User: The target is Gp276: MNLNHECLKDLSDGNEIGNVIFLDIDGVLNNMRCMKFGEHMDIECARHLRRIVNHANCDIVISSTWRIGNSTHNLREIFYPWGLYRIIGKTCTNFPHSTGMRGDEIKAWIDTFGCKNYLILDDDTDMLSSQKEHFIKTDGFVGLTEEQSTYAIRNVFGVTTPFCPECNGYGRVNDYDKCGTCNGKILRL
The starting minibinder is: MSEKQKEAFKFYVRKLIRELEEGLKDPKKRKEYEKLIEELKELEKDGKHDFDKLMKIYKKYIKVLNQ

Computed backbone of the complex, before any changes:
Amino acid sequence: MNLNHECLKDLSDGNEIGNVIFLDIDGVLNNMRCMKFGEHMDIECARHLRRIVNHANCDIVISSTWRIGNSTHNLREIFYPWGLYRIIGKTCTNFPHSTGMRGDEIKAWIDTFGCKNYLILDDDTDMLSSQKEHFIKTDGFVGLTEEQSTYAIRNVFGVTTPFCPECNGYGRVNDYDKCGTCNGKILRL
Amino acid sequence: MSEKQKEAFKFYVRKLIRELEEGLKDPKKRKEYEKLIEELKELEKDGKHDFDKLMKIYKKYIKVLNQ
């Protein structure tokens, strides 16, 4: 297993892994519109992801082809400007009996490290049938949507806390200002 | 328009064609999907890499998909 050693040290400090998002990048955090303008990421898709992370207290494991040739440290640096602060590892591509399916790589990670519950965000259908209830398939032309972030929070993670009516659970009204109604209570940073 | 943007355009045109071709399995929507596939093939042939036309075709597809 080629997981980042830093993530293993965090686990050894006695904390169990809680909720995890297995995160694809292309077609999830970017889309056709980004590519039209020569951009790599859509800030709105990233905001939808942060909404899930904040409500369900998730860590992120990178399952994307972006992980190939990049350490977990490098992935953290790449995605930090987009508000993805909680990357704890990446899935492995060369484990015994790998079929090359994304779902097998995710299962191998879970079998090794465990988790309380999990979500898979990916625009491809290369998942195991046992993962169906954990999988949100994005439309790669659009990326992750607000509706899908709501579904993740409510239906995958089972979080029932009402959303702030002013910010709709995002905690912010822009990149600089917390929501004045809820004072950004959900933000975890 | 950069070569990277042109390659992305080709990728998304072909991706949408493949999604529409899979949709042909639904006989209720087949005629509308066939029409959209032809629009995409014409868009690909004209070589203009017109993302706005591609987005319009995509929006038509989503309307049909959600019927």
């Amino acid at each position: 297993m080629n997981l980042n050693h830093e993530c293993l040290k965090d686990l050894s400090d006695g904390n169990e892994i809680g909720n995890v998002i297995f995160l694809d990048i292309d077609g999830v955090l970017n889309n056709m519109r980004c590519m039209k303008f020569g951009e790599h990421m859509d800030i709105e898709c990233a905001r939808h992801l942060r909404r899930i992370v904040n409500h369900a207290n998730c860590d992120i494991v990178i399952s994307s082809t972006w992980r190939i040739g990049n350490s977990t440290h490098n992935l953290r640096e790449i995605f930090y400007p987009w508000g993805l602060y909680r990357i704890i590892g990446k899935t492995c591509t060369n484990f015994p009996h790998s079929t090359g399916m994304r779902g097998d790589e995710i299962k191998a990670w879970i079998d090794t490290f465990g988790c309380k519950n999990y979500l898979i965000l990916d625009d491809d259908t290369d998942m195991l049938s046992s993962q169906k209830e954990h999988f949100i398939k994005t439309d790669g032309f659009v990326g992750l949507t607000e509706e899908q972030s709501t579904y993740a929070i409510r239906n995958v993670f089972g979080v029932t806390t009402p959303f702030c009516p002013e910010c709709n659970g995002y905690g912010r009204v822009n990149d600089y200002d917390k929501c004045g109604t809820c004072n950004g209570k959900i933000l975890r940073l | 328009m950069s070569e990277k943007q042109k390659e992305a355009f080709k990728f998304y045109v072909r991706k949408l064609i493949r999604e529409l071709e899979e949709g042909l399995k639904d006989p209720k929507k087949r005629k509308e999907y066939e029409k959209l596939i032809e629009e995409l093939k014409e868009l690909e042939k004209d070589g203009k890499h017109d993302f706005d036309k591609l987005m319009k075709i995509y929006k038509k597809y989503i309307k049909v998909l959600n019927q």

Model: Every structure here, and every gain, loss or neutral effect, is a computational estimate rather than a measurement.

User: What does Q5G/Y12F/K15A/M55L do to the binder?

Model: Originally, Q5 and Y12 hydrogen-bond to the target backbone at K36 and G140 respectively, K15 pairs with target D123, and M55 touches target M32. Predicted binding is weaker. No reliable pose emerges; removing polar groups may contribute, but no change is isolated.

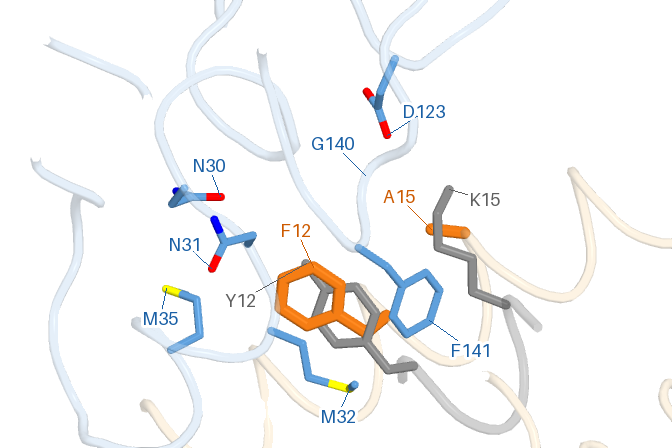
Y12F/K15A near target M32, D123 and G140, with old side chains gray, new ones orange and target residues blue. The close-ups each come from a single predicted structure, whose polar contacts are dashed; the text goes by what most predictions agree on, which may be fewer bonds.

User: What about A8F?

Model: A8, on the binder's first helix, touches only target M35. The change is expected to enhance affinity, making this the incumbent. The pose shifts and F8 reaches target D26, N31, M32 and M35, probably filling space that alanine leaves empty. Binder K4 also gains contacts, while Y12 and L16 leave target F141.

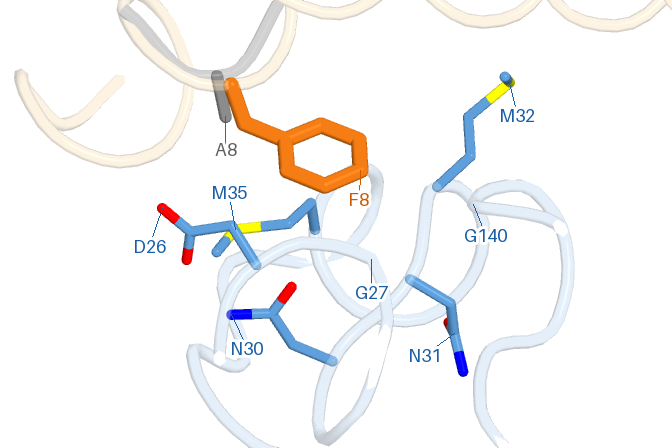
A8F near target D26, N31, M32 and M35, with the old binder overlaid on the new pose.

User: And K4F/E19M/Y58F/K59D?

Model: K4 lies against target H40 and W66, E19 pairs with target K137, Y58 hydrogen-bonds to target D139, and K59 touches target F141. The predicted effect is negative. The pose is uncertain, though losing the carboxylate at 19 or the hydroxyl at 58 could matter.

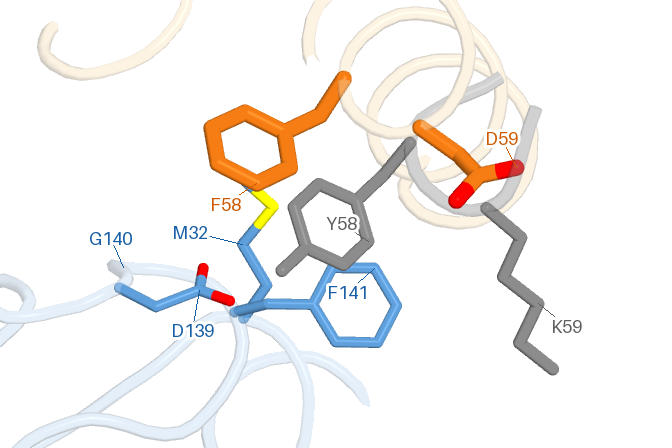
Y58F/K59D beside target D139 and F141.

User: How does K4L fare?

Model: Replacing the lysine against target H40 and W66 leaves predicted binding about the same. Leucine keeps only the H40 contact, suggesting that hydrophobicity alone adds little here. K4 stays.

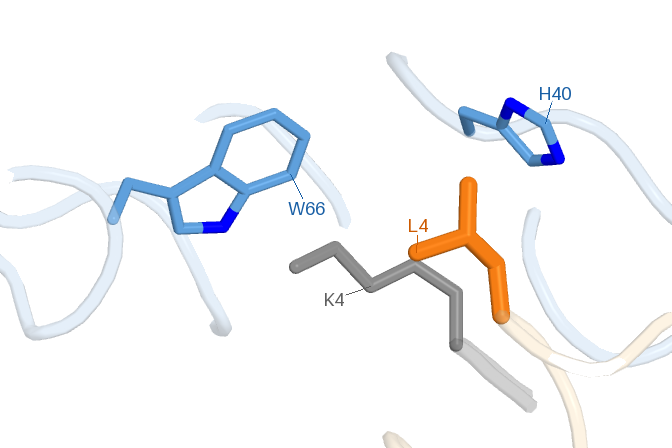
K4L beside target H40 and W66.

User: What happens with F8V/F11L/K15I/L54R?

Model: F8 and L54 both meet target M32, F11 grazes target D123 and D124, and K15 bonds to the D123 backbone. This variant is predicted to bind far more weakly. It cannot be placed confidently; shrinking F8 and putting a charge beside the target methionine are plausible causes.

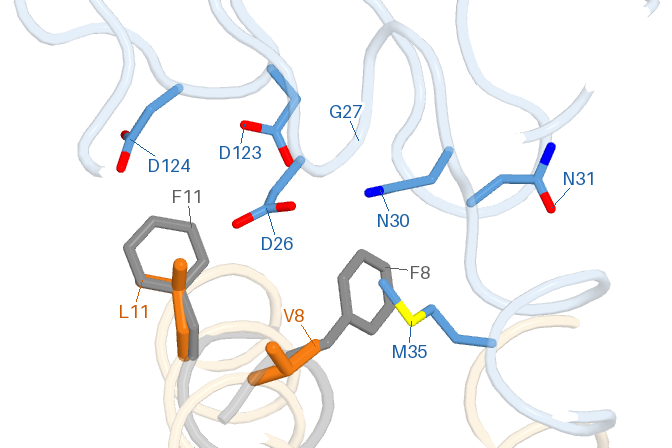
F8V/F11L overlaid on the earlier pose, near target D26, M35 and D123.

User: And F8H/Y12V/R18E/K59R?

Model: F8 and Y12 share target M32, Y12 bonds to target D139, R18 pairs with target D124, and K59 touches target F141. Predicted binding is much weaker, with no dependable pose. Reduced hydrophobic packing and a new acid near D124 may both hurt.

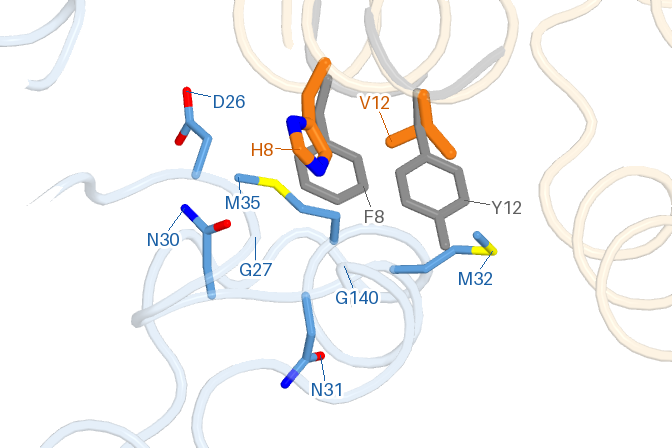
F8H/Y12V overlaid on the earlier pose, near target M32, M35 and G140.

User: What does M55I do?

Model: M55, on the binder's third helix, rests against target M32 and F141. The modelled interface improves, and this becomes the incumbent. Isoleucine keeps those contacts and adds target K36; its stiffer, branched side chain may fit this surface more snugly.

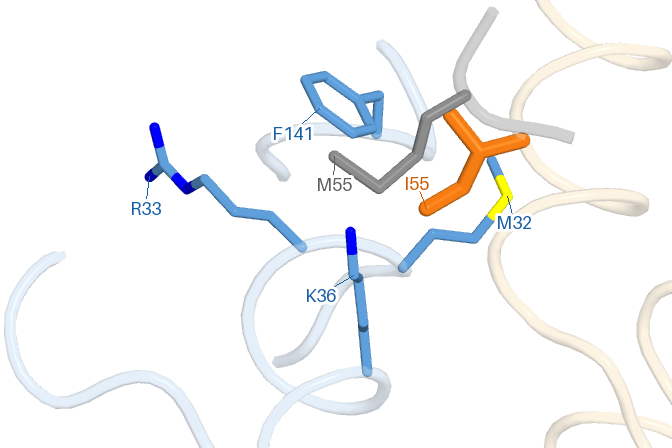
M55I among target M32, K36 and F141.

User: How about F11R?

Model: F11 now contacts target D26 and T65. The predicted effect is neutral, so F11 stays. Arginine bonds to the D26 backbone and forms a salt bridge with target D123, but binder Y12 loses its own bond to D123, possibly cancelling the gain.

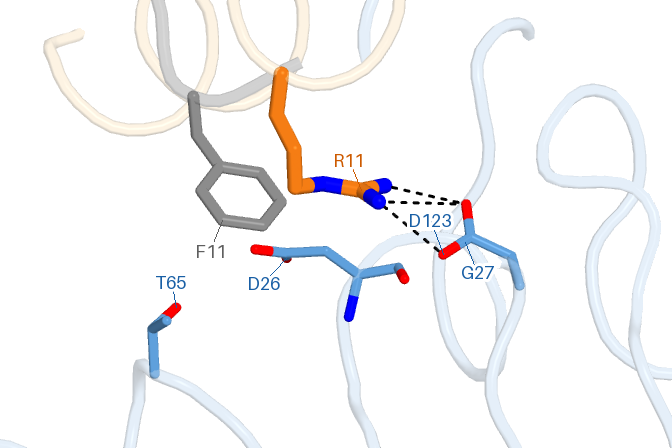
F11R near target D26, T65 and D123.

User: And F8Y/F11M/E19R/L54S?

Model: F8 and F11 share target D26, E19 sits near target D124, and L54 covers target M32. These changes are expected to reduce affinity sharply. The geometry is unresolved, but serine would offer M32 much less nonpolar surface than leucine does.

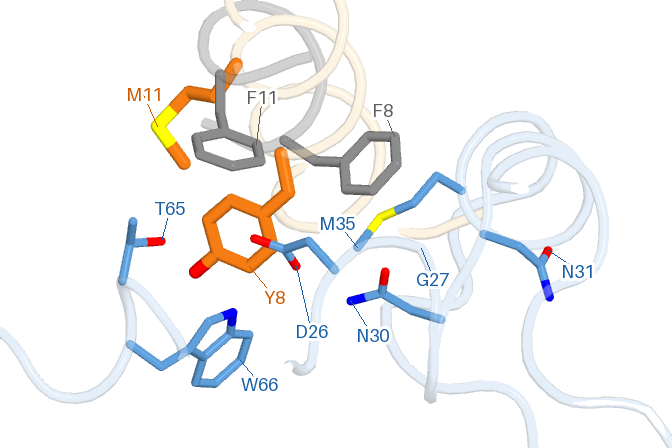
F8Y/F11M overlaid on the earlier pose, near target D26, M35 and T65.

User: What about Q5L/F8L/K15Y/I55V?

Model: Q5 bonds to the backbone of target M35, F8 and I55 flank target M32, and K15 pairs with target D123. The predicted effect is strongly negative. Without a trustworthy pose, lost polar bonds and smaller packing residues are only candidate explanations.

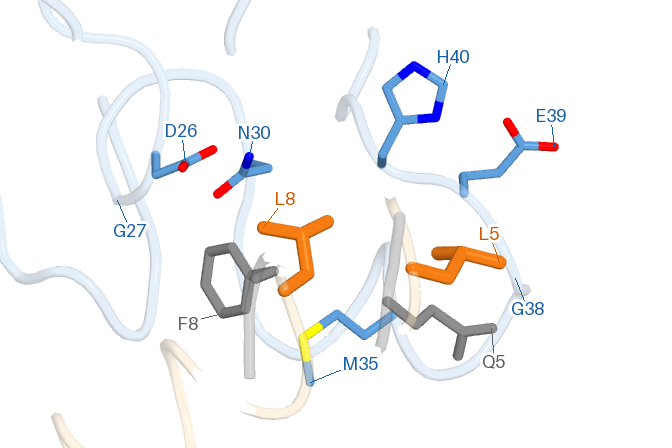
Q5L/F8L near target D26, M35 and G38.

User: What does E19N do?

Model: E19, on the binder's first helix, lies close to another acid, target D124. Predicted binding is far weaker, and the binder finds no settled position. Removing a repulsion would ordinarily help, so the contacts do not explain this.

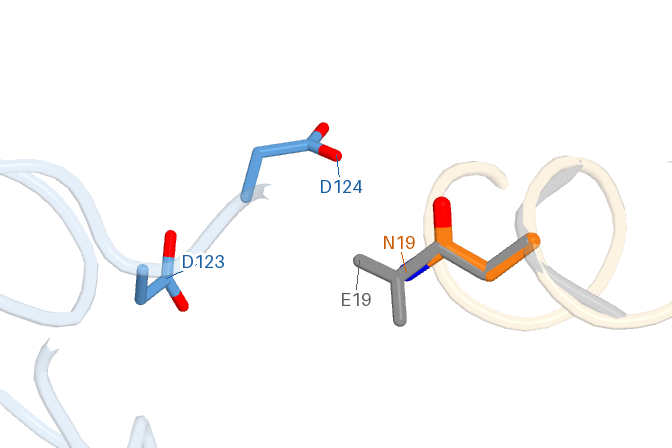
E19N overlaid on the earlier pose, near target D123 and D124.

User: And F8A/K15V/E19P/D52N?

Model: F8 nestles against target M32 and M35, E19 neighbours target D124, and K15 and D52 pair with target D123 and K36 respectively. The variant is predicted to bind much more weakly. Its placement is unclear, but it lacks the ring and the pairing charges, and proline may disrupt the helix.

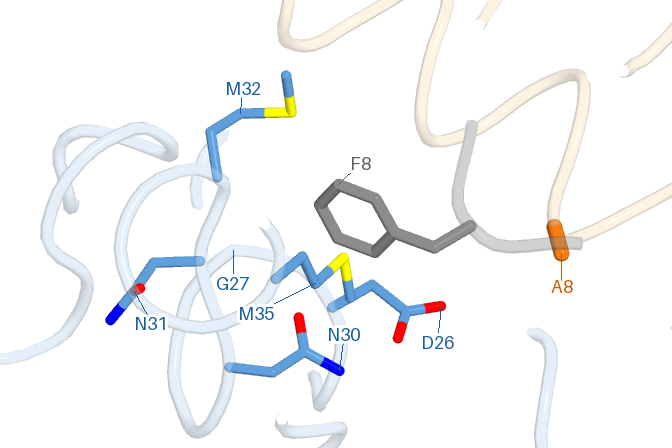
F8A near target D26, N31, M32 and M35.

User: How does F11Y fare?

Model: F11 rests on target D26 and T65. Expected affinity is essentially unchanged, and the incumbent stands. Tyrosine instead touches and hydrogen-bonds to target D123, apparently an even trade, as with arginine.

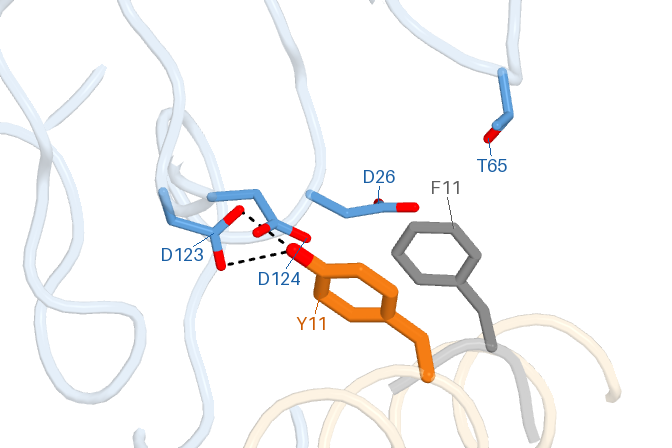
F11Y near target D26, T65 and D123.

User: What about K4F alone?

Model: K4 still lies against target H40 and W66. This variant is predicted to bind more tightly and becomes the incumbent. Phenylalanine retains those aromatic neighbours and adds target M35, so a broad ring probably spans this patch better than leucine. Its companion changes may have masked that benefit earlier.

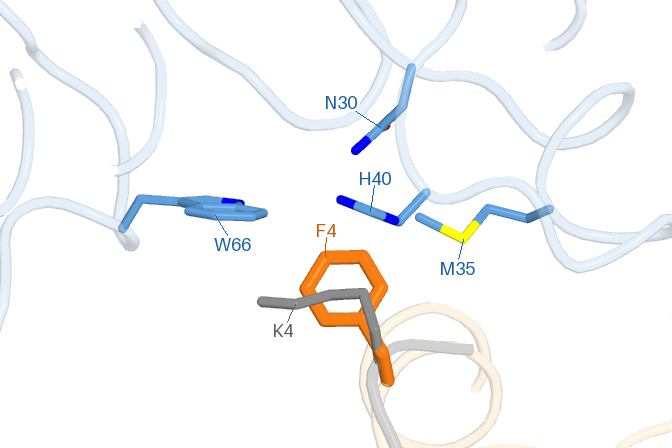
K4F among target M35, H40 and W66.

User: And Y12H?

Model: Y12 touches target M32 and hydrogen-bonds to target D123. The modelled interface deteriorates markedly. Histidine keeps those interactions and reaches target G140, so its own contacts hardly explain the drop. Binder Y58, however, loses M32 and its bond to the G140 backbone, which may contribute.

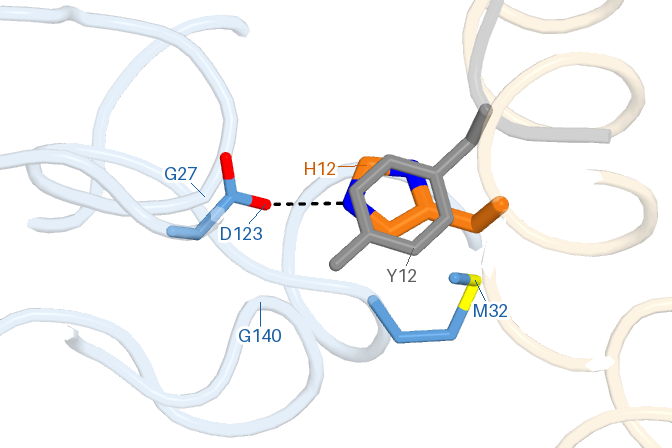
Y12H near target M32, D123 and G140.

User: What happens with Y12H/V13L/K59D/I62Q?

Model: Y12 meets target M32 and D123, and K59 touches target F141, while V13 and I62 make no lasting target contact. Predicted binding is stronger, and all four changes carry forward. H12 makes the same contacts as in the single variant, Q62 brushes target D139, and L13 and D59 have no steady partner. Binder L16 regains F141, and F4 reaches target D26. The accompanying changes may reseat the helices to suit histidine, but none can be credited individually.

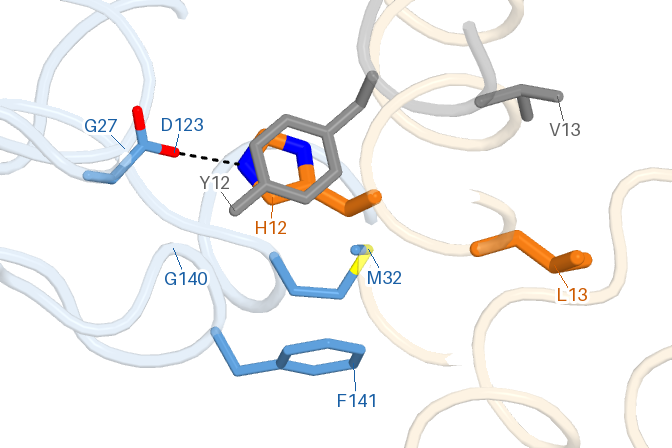
Y12H/V13L near target M32, D123 and F141.

User: And F8Y/H12T/D52Q/I55Y?

Model: F8, H12 and I55 surround target M32, H12 bonds to target D123, and D52 pairs with target K36. The predicted effect is strongly negative. Y8 adds hydrogen bonds to target G27, N30 and G140, and Y55 to the backbone of target R33. But T12, touching target M32 and F141, misses D123, and Q52 loses the salt bridge. The new bonds may not repay those losses and the cost of burying hydroxyls.

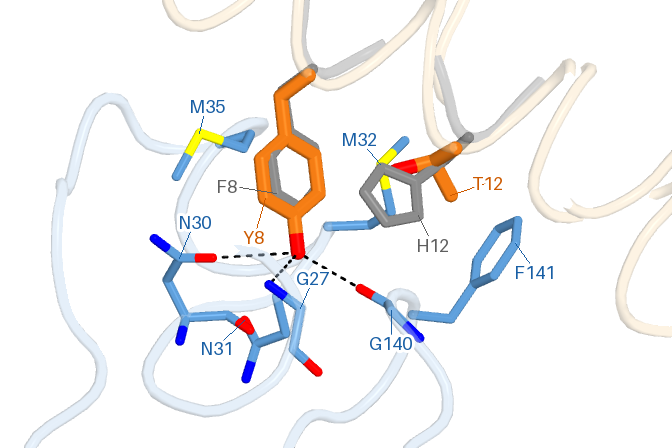
F8Y/H12T near target G27, N30, M32 and G140.

User: Which design comes out best, and what does this target want?

Model: K4F/A8F/Y12H/V13L/M55I/K59D/I62Q is predicted to bind far more tightly than the start: MSEFQKEFFKFHLRKLIRELEEGLKDPKKRKEYEKLIEELKELEKDGKHDFDKLIKIYDKYQKVLNQ

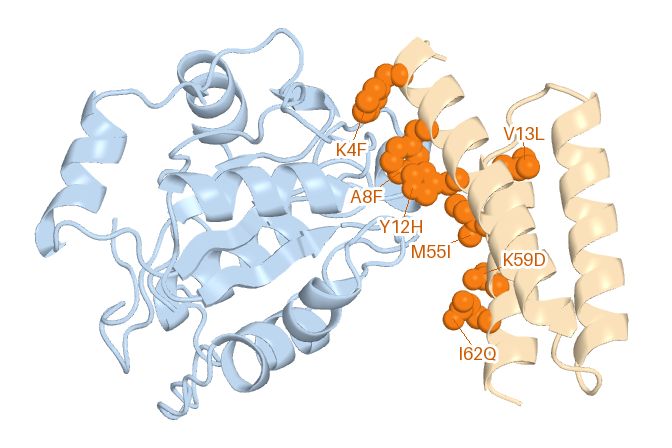
The final complex, with the target pale blue, the binder pale orange and changed side chains as orange spheres.

The predictions favor hydrophobic packing around target M32 and M35, with phenylalanine at binder positions 4 and 8 and isoleucine at 55, each supported by a single change. Binder L16, F51 and L54 extend this surface to target F141 and K36. Around it, the models favor polar partners: binder Q5 for the target M35 backbone, H12 and K15 for target D123, D52 for target K36, and Y58 for target D139. Their individual worth is less certain. Position 11 accepts phenylalanine, tyrosine or arginine.

The predictions argue against E19N, and against Y12H without its accompanying changes. They also disfavor replacing F8, K15, D52 or L54, although that evidence comes only from combined changes.